# Tuning an antibody Fv against a DUF1684 protein

The starting design was an antibody Fv modelled against loops of a bacterial DUF1684 domain-containing protein. Nothing was measured here: the structures were computed, and every binding outcome was inferred from them.

Target: MTLSLLDWRRRVHTLYATARAADDPEAGWAGWRSGRDELFARHPDSPLSAAGRASFTGLPVAPYDPDLRFRTRVEDAEPQRLELPTADDGVVPMDRIGTVALGDLGRLDVWWLGGYGGGVFLPLRDGSAGRTTYGGGRYLLDTIKGADLGSDDGHLVVDLNFAYHPSCTYDPRWSCPLPQAGNRLDAVVAAGEQLPAGGSWY

Starting Fv: VH: EVQLVESGGGLIQPGGSLRLSCAASGFTSKNDLTSWVRQAPGKGLEWVSVINSGGYANYADSVKGRFTISRDNSKNTLYLQMSSLRAEDTAVYYCAREISRDKVYWGQGTMVTVSS VL: DIQMTQSPFTLSASVGDRVTITCRASQSSDVEVNWYQQKPGKAPKLLIYANDKLNSGVPSRFSGSESGTDFTLTISSLQPEDFATYYCQQLKSGFRTFGQGTKVEIK

Numbering is sequential along each chain. H: and L: mark the heavy and light chains, and unprefixed residues are the target's.

Arg131 sat centrally, salt-bridged to H:Glu98 and packed against H:Leu33, L:Leu91 and L:Arg96. CDR-H3 ran along Asp186 to Val188, CDR-H2 covered Thr132 and Gln194, and CDR-L3 hydrogen-bonded to the backbone of Gly130.

## The heavy-chain loops

Let's talk about H:N31T/H:D32G. In CDR-H1, H:Asn31 hydrogen-bonded to the Ala190 backbone, while H:Asp32 grazed Val188. The pair was predicted to hurt binding badly, and no reliable pose emerged. A lost hydrogen bond or a floppier loop could be responsible.

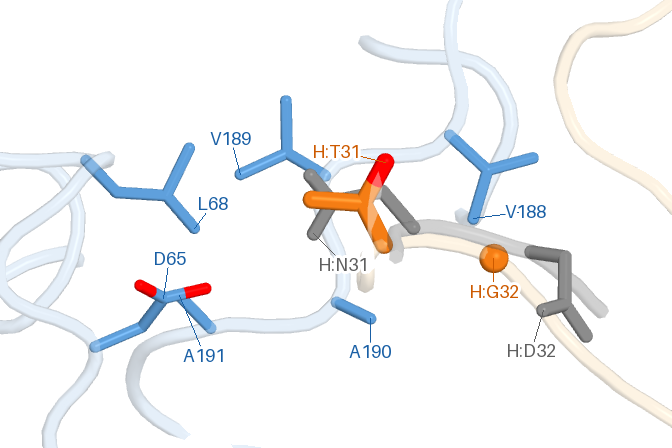
H:N31T/H:D32G near Val188 and Ala190, with old side chains gray, new ones orange and target residues blue. Throughout, dashed lines are the polar contacts of just the one model drawn; a bond that most other predictions lack is treated as absent in the text.

H:V50T/H:N58Y changed CDR-H2, where H:Val50 packed on Thr132 and H:Asn58 brushed Gly198 and Gly199. With these swaps, predicted binding went down sharply. The model could not place the Fv confidently, leaving either swap a suspect.

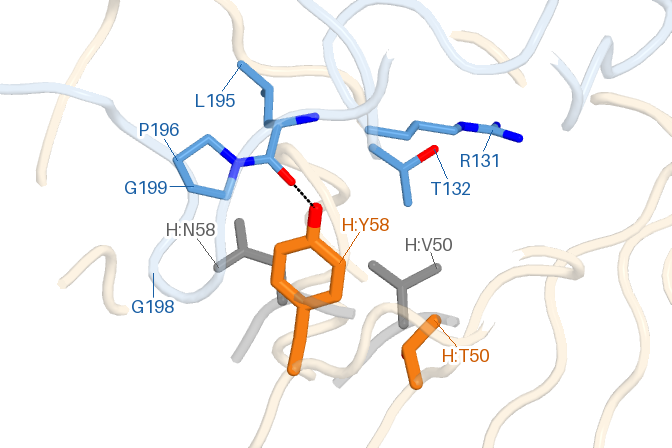
H:V50T/H:N58Y with Thr132, Leu195, Gly198 and Gly199.

H:S100Y replaced a CDR-H3 serine lying against Asp186. It made for a far worse predicted binder, with no dependable pose. My guess is that a ring was too bulky beside the backbone hydrogen bonds of H:Ile99 and H:Arg101.

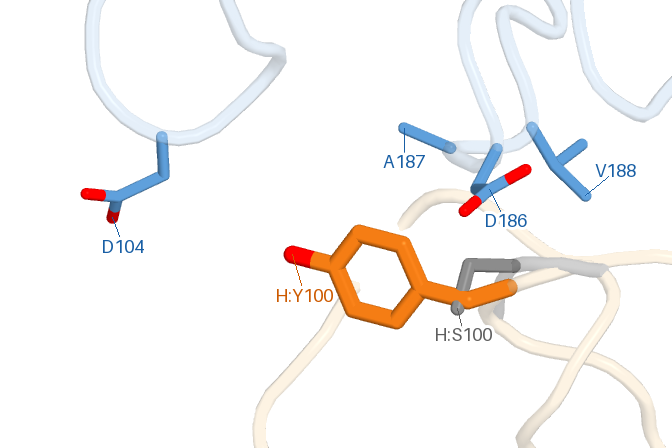
H:S100Y beside Asp186, Ala187 and Val188.

H:Y56L removed a CDR-H2 ring that touched Thr132, Gln194, Leu195 and Pro196. With it, the complex was expected to be less stable. Leucine packed only on Pro60 and Gln194, and H:Asn52 stopped packing on Thr132. A branched side chain probably covered this surface less well than a flat ring.

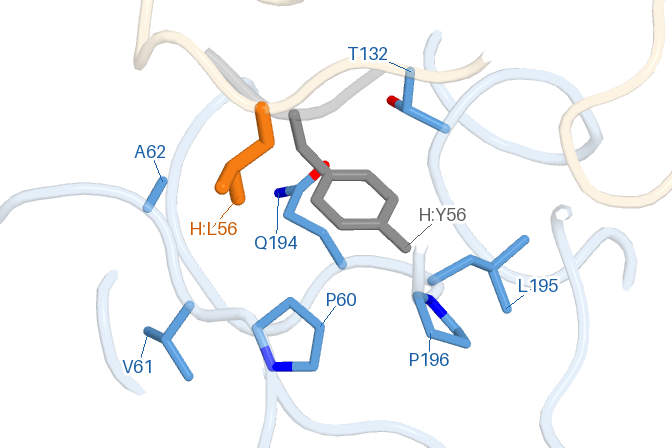
H:Y56L among Pro60, Thr132, Gln194 and Pro196.

Next came H:L33D, at the CDR-H1 leucine nestled among Ser128, Arg131, Thr132 and Val188. It hurt predicted binding severely and left the pose uncertain. Even with Arg131 nearby, burying a carboxylate probably cost too much desolvation.

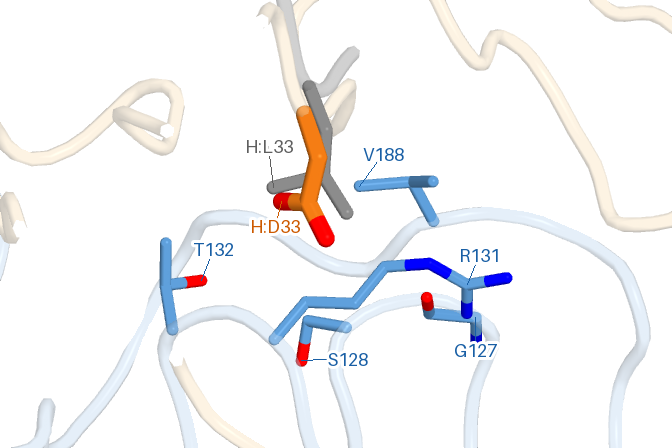
H:L33D laid onto the earlier pose, with Ser128, Arg131, Thr132 and Val188.

H:N31V/H:I99W altered two hydrogen-bonding positions: H:Asn31 bonded to Ala190, and H:Ile99 paired backbones with Val188. Predicted binding fell steeply, without a credible pose. Tryptophan may have crowded CDR-H3, though valine also removed a polar group.

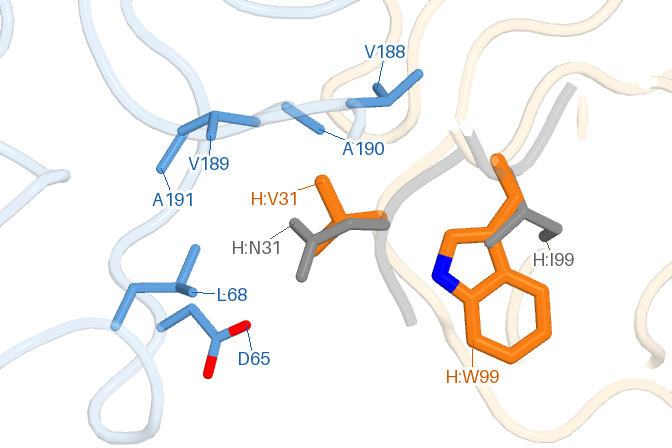
H:N31V/H:I99W laid onto the earlier pose, near Val188 and Ala190.

## Around Gly130 and Arg131

L:D30P/L:G94F changed L:Asp30, which rested on Leu178, and L:Gly94, whose backbone bonded to Gly130. This made for a much poorer predicted binder that could not be placed reliably. Adding proline and removing glycine both restrict a backbone, so either loop might have been distorted.

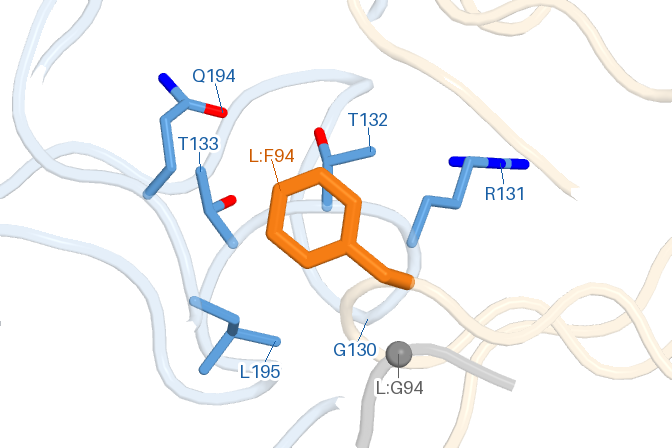
L:G94F laid onto the earlier pose, beside Gly130, Arg131 and Thr132.

H:L33A trimmed the leucine between Ser128, Arg131, Thr132 and Val188. The modelled complex was far less stable, again with no trustworthy pose. Since both alanine and aspartate fared badly, the site seemed to need leucine's nonpolar bulk.

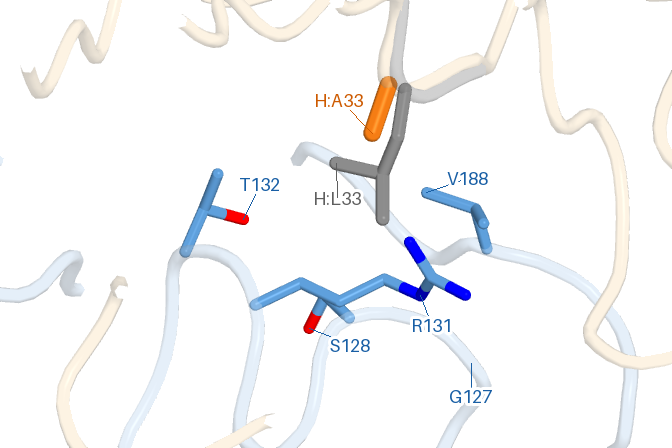
H:L33A with Ser128, Arg131, Thr132 and Val188.

## CDR-H2 and the neighbouring loops

Now consider H:Y56F, which took just the hydroxyl off the tyrosine touching Thr132 and Gln194 to Pro196. It was predicted to help binding greatly, and this variant became the current lead. The ring now packed on Pro60, Val61, Ala62 and Gln194, although H:Arg101 lost its hydrogen bond to Leu185. Dropping the hydroxyl plausibly let the ring settle on a nonpolar patch that leucine had only partly reached.

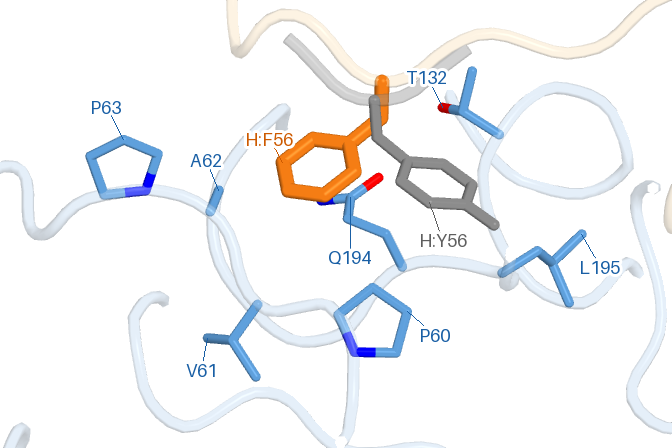
H:Y56F with Pro60, Val61, Ala62 and Gln194.

H:N31Y/L:L91F replaced the asparagine bonded to Ala190 and the CDR-L3 leucine against Arg131. Predicted binding went up, and both swaps joined the current lead. H:Tyr31 hydrogen-bonded to Asp65 and packed on Leu68, Val188 and Ala190, while L:Phe91 stayed against Arg131. Broader packing at H:31 or an aromatic face beside the arginine could explain the gain.

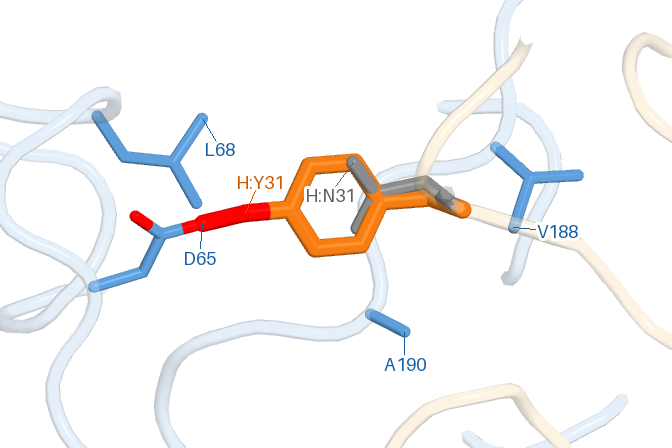
H:N31Y with Asp65, Leu68, Val188 and Ala190.

H:F56L/H:E98S exchanged the ring on Pro60 to Ala62 and Gln194, plus the glutamate salt-bridged to Arg131. The result was a worse predicted binder than the current lead. H:Leu56 kept only Gln194, H:Ser98 merely skimmed Val188, and H:Asn52 let go of Thr132 and Ala190. Both the lost packing and the lost charge pair were plausible costs.

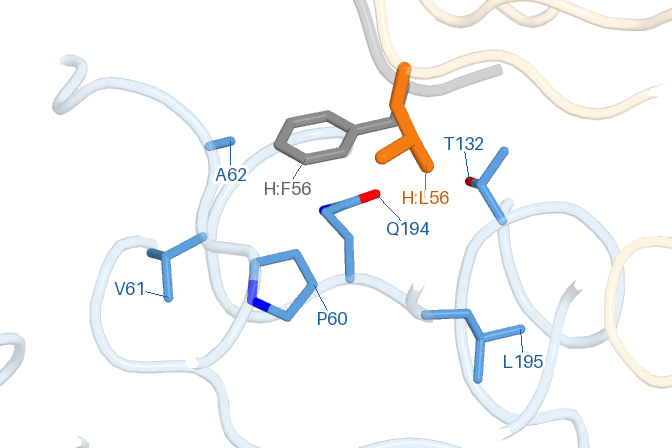
H:F56L with Pro60, Val61, Ala62 and Gln194.

H:G54A/H:N58Y enlarged two lightly engaged CDR-H2 residues, H:Gly54 near Pro63 and Ala190, and H:Asn58 near Gly198 and Gly199. The complex was expected to be more stable, so both swaps entered the current lead. H:Ala54 packed on Ala190, which H:Tyr31 released. H:Tyr58 packed on Thr132 and Leu195 and hydrogen-bonded to their backbones, apparently bridging two target loops. That cast suspicion on H:V50T for the earlier loss, although the background had also changed.

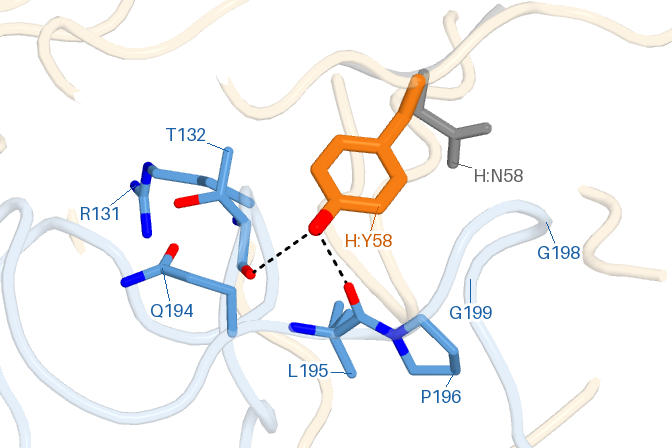
H:N58Y with Thr132, Leu195, Gly198 and Gly199.

## The light-chain loops and the Ala190 edge

Take H:S53T/L:K92Y next. H:Ser53 just reached Ala190, and L:Lys92 by now shared a backbone hydrogen bond with Gly130. The pair left predicted binding about unchanged and was not kept. Both new residues made only glancing contact, while L:Ser93 gained a hydrogen bond to Gly199 and H:Tyr31 took over from H:Ala54 on Ala190. These shifts may have cancelled out.

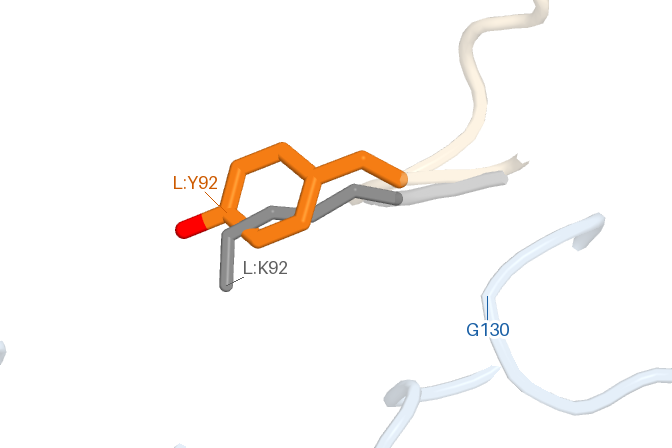
L:K92Y beside Gly130.

H:Y31F removed the hydroxyl bonded to Asp65 from the ring lying on Leu68. Predicted binding roughly stayed put, so the current lead kept tyrosine. Phenylalanine packed on Leu68, Val188, Val189 and Ala190, suggesting that extra nonpolar contact could offset the hydrogen bond.

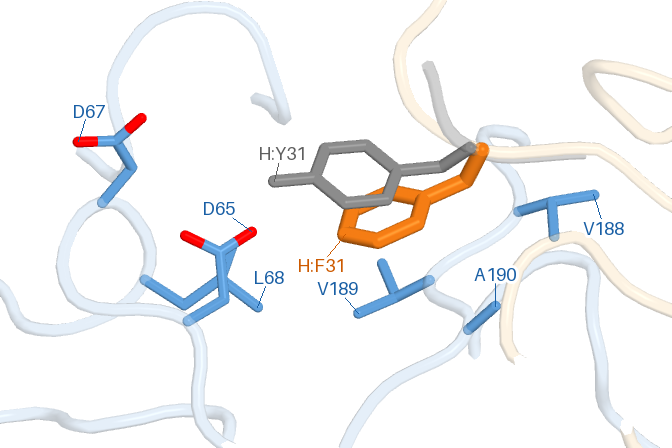
H:Y31F with Asp65, Leu68, Val188 and Ala190.

L:E32R/L:K92E reversed two charges. L:Glu32 in CDR-L1 was salt-bridged to Arg131 in the current lead, and L:Lys92 bonded to Gly130 through its backbone. The swaps made for a worse predicted binder and were dropped. L:Glu92 and L:Asp30 formed salt bridges with Arg125, but L:Arg32 pressed against Arg184. That repulsion and the lost Arg131 pairing probably outweighed the gains.

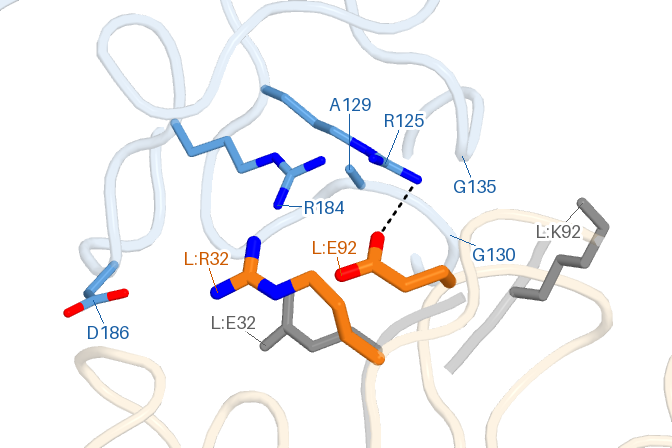
L:E32R/L:K92E near Arg125, Gly130 and Arg184, with the old binder laid onto the new pose.

## The whole interface

The best design carried H:N31Y/H:G54A/H:Y56F/H:N58Y/L:L91F. It was predicted to bind far better than the start, with a confidently modelled interface.

Final Fv: VH: EVQLVESGGGLIQPGGSLRLSCAASGFTSKYDLTSWVRQAPGKGLEWVSVINSAGFAYYADSVKGRFTISRDNSKNTLYLQMSSLRAEDTAVYYCAREISRDKVYWGQGTMVTVSS VL: DIQMTQSPFTLSASVGDRVTITCRASQSSDVEVNWYQQKPGKAPKLLIYANDKLNSGVPSRFSGSESGTDFTLTISSLQPEDFATYYCQQFKSGFRTFGQGTKVEIK

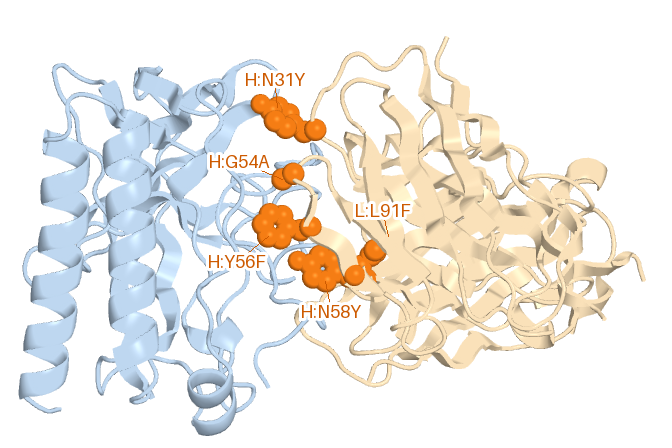
The final complex, with the target pale blue, the binder pale orange and changed side chains as orange spheres.

The predictions favored a nonpolar ring at H:56 against Pro60 to Ala62, leucine at H:33 between Arg131, Thr132 and Val188, and a small residue at H:100. Those preferences were clearest because single swaps tested them. Tyrosine and phenylalanine served about equally at H:31, beside Leu68.

Paired swaps, less decisively, supported H:Tyr58 across Thr132 and Leu195, H:Ala54 on Ala190, and L:Phe91 with acidic H:Glu98 and L:Glu32 around Arg131. The final model also retained H:Arg101 paired with Asp186, H:Lys30 with Asp67, and backbone bonds from H:Ile99 to Val188 and CDR-L3 to Gly130, though H:Arg101 and H:Lys30 were never varied.

The predictions argued against shrinking or charging H:33, leucine at H:56 and a bulky ring at H:100. More tentatively, they also disfavored large rings at H:99 or L:94 and positive charge at L:32, facing the target's arginines.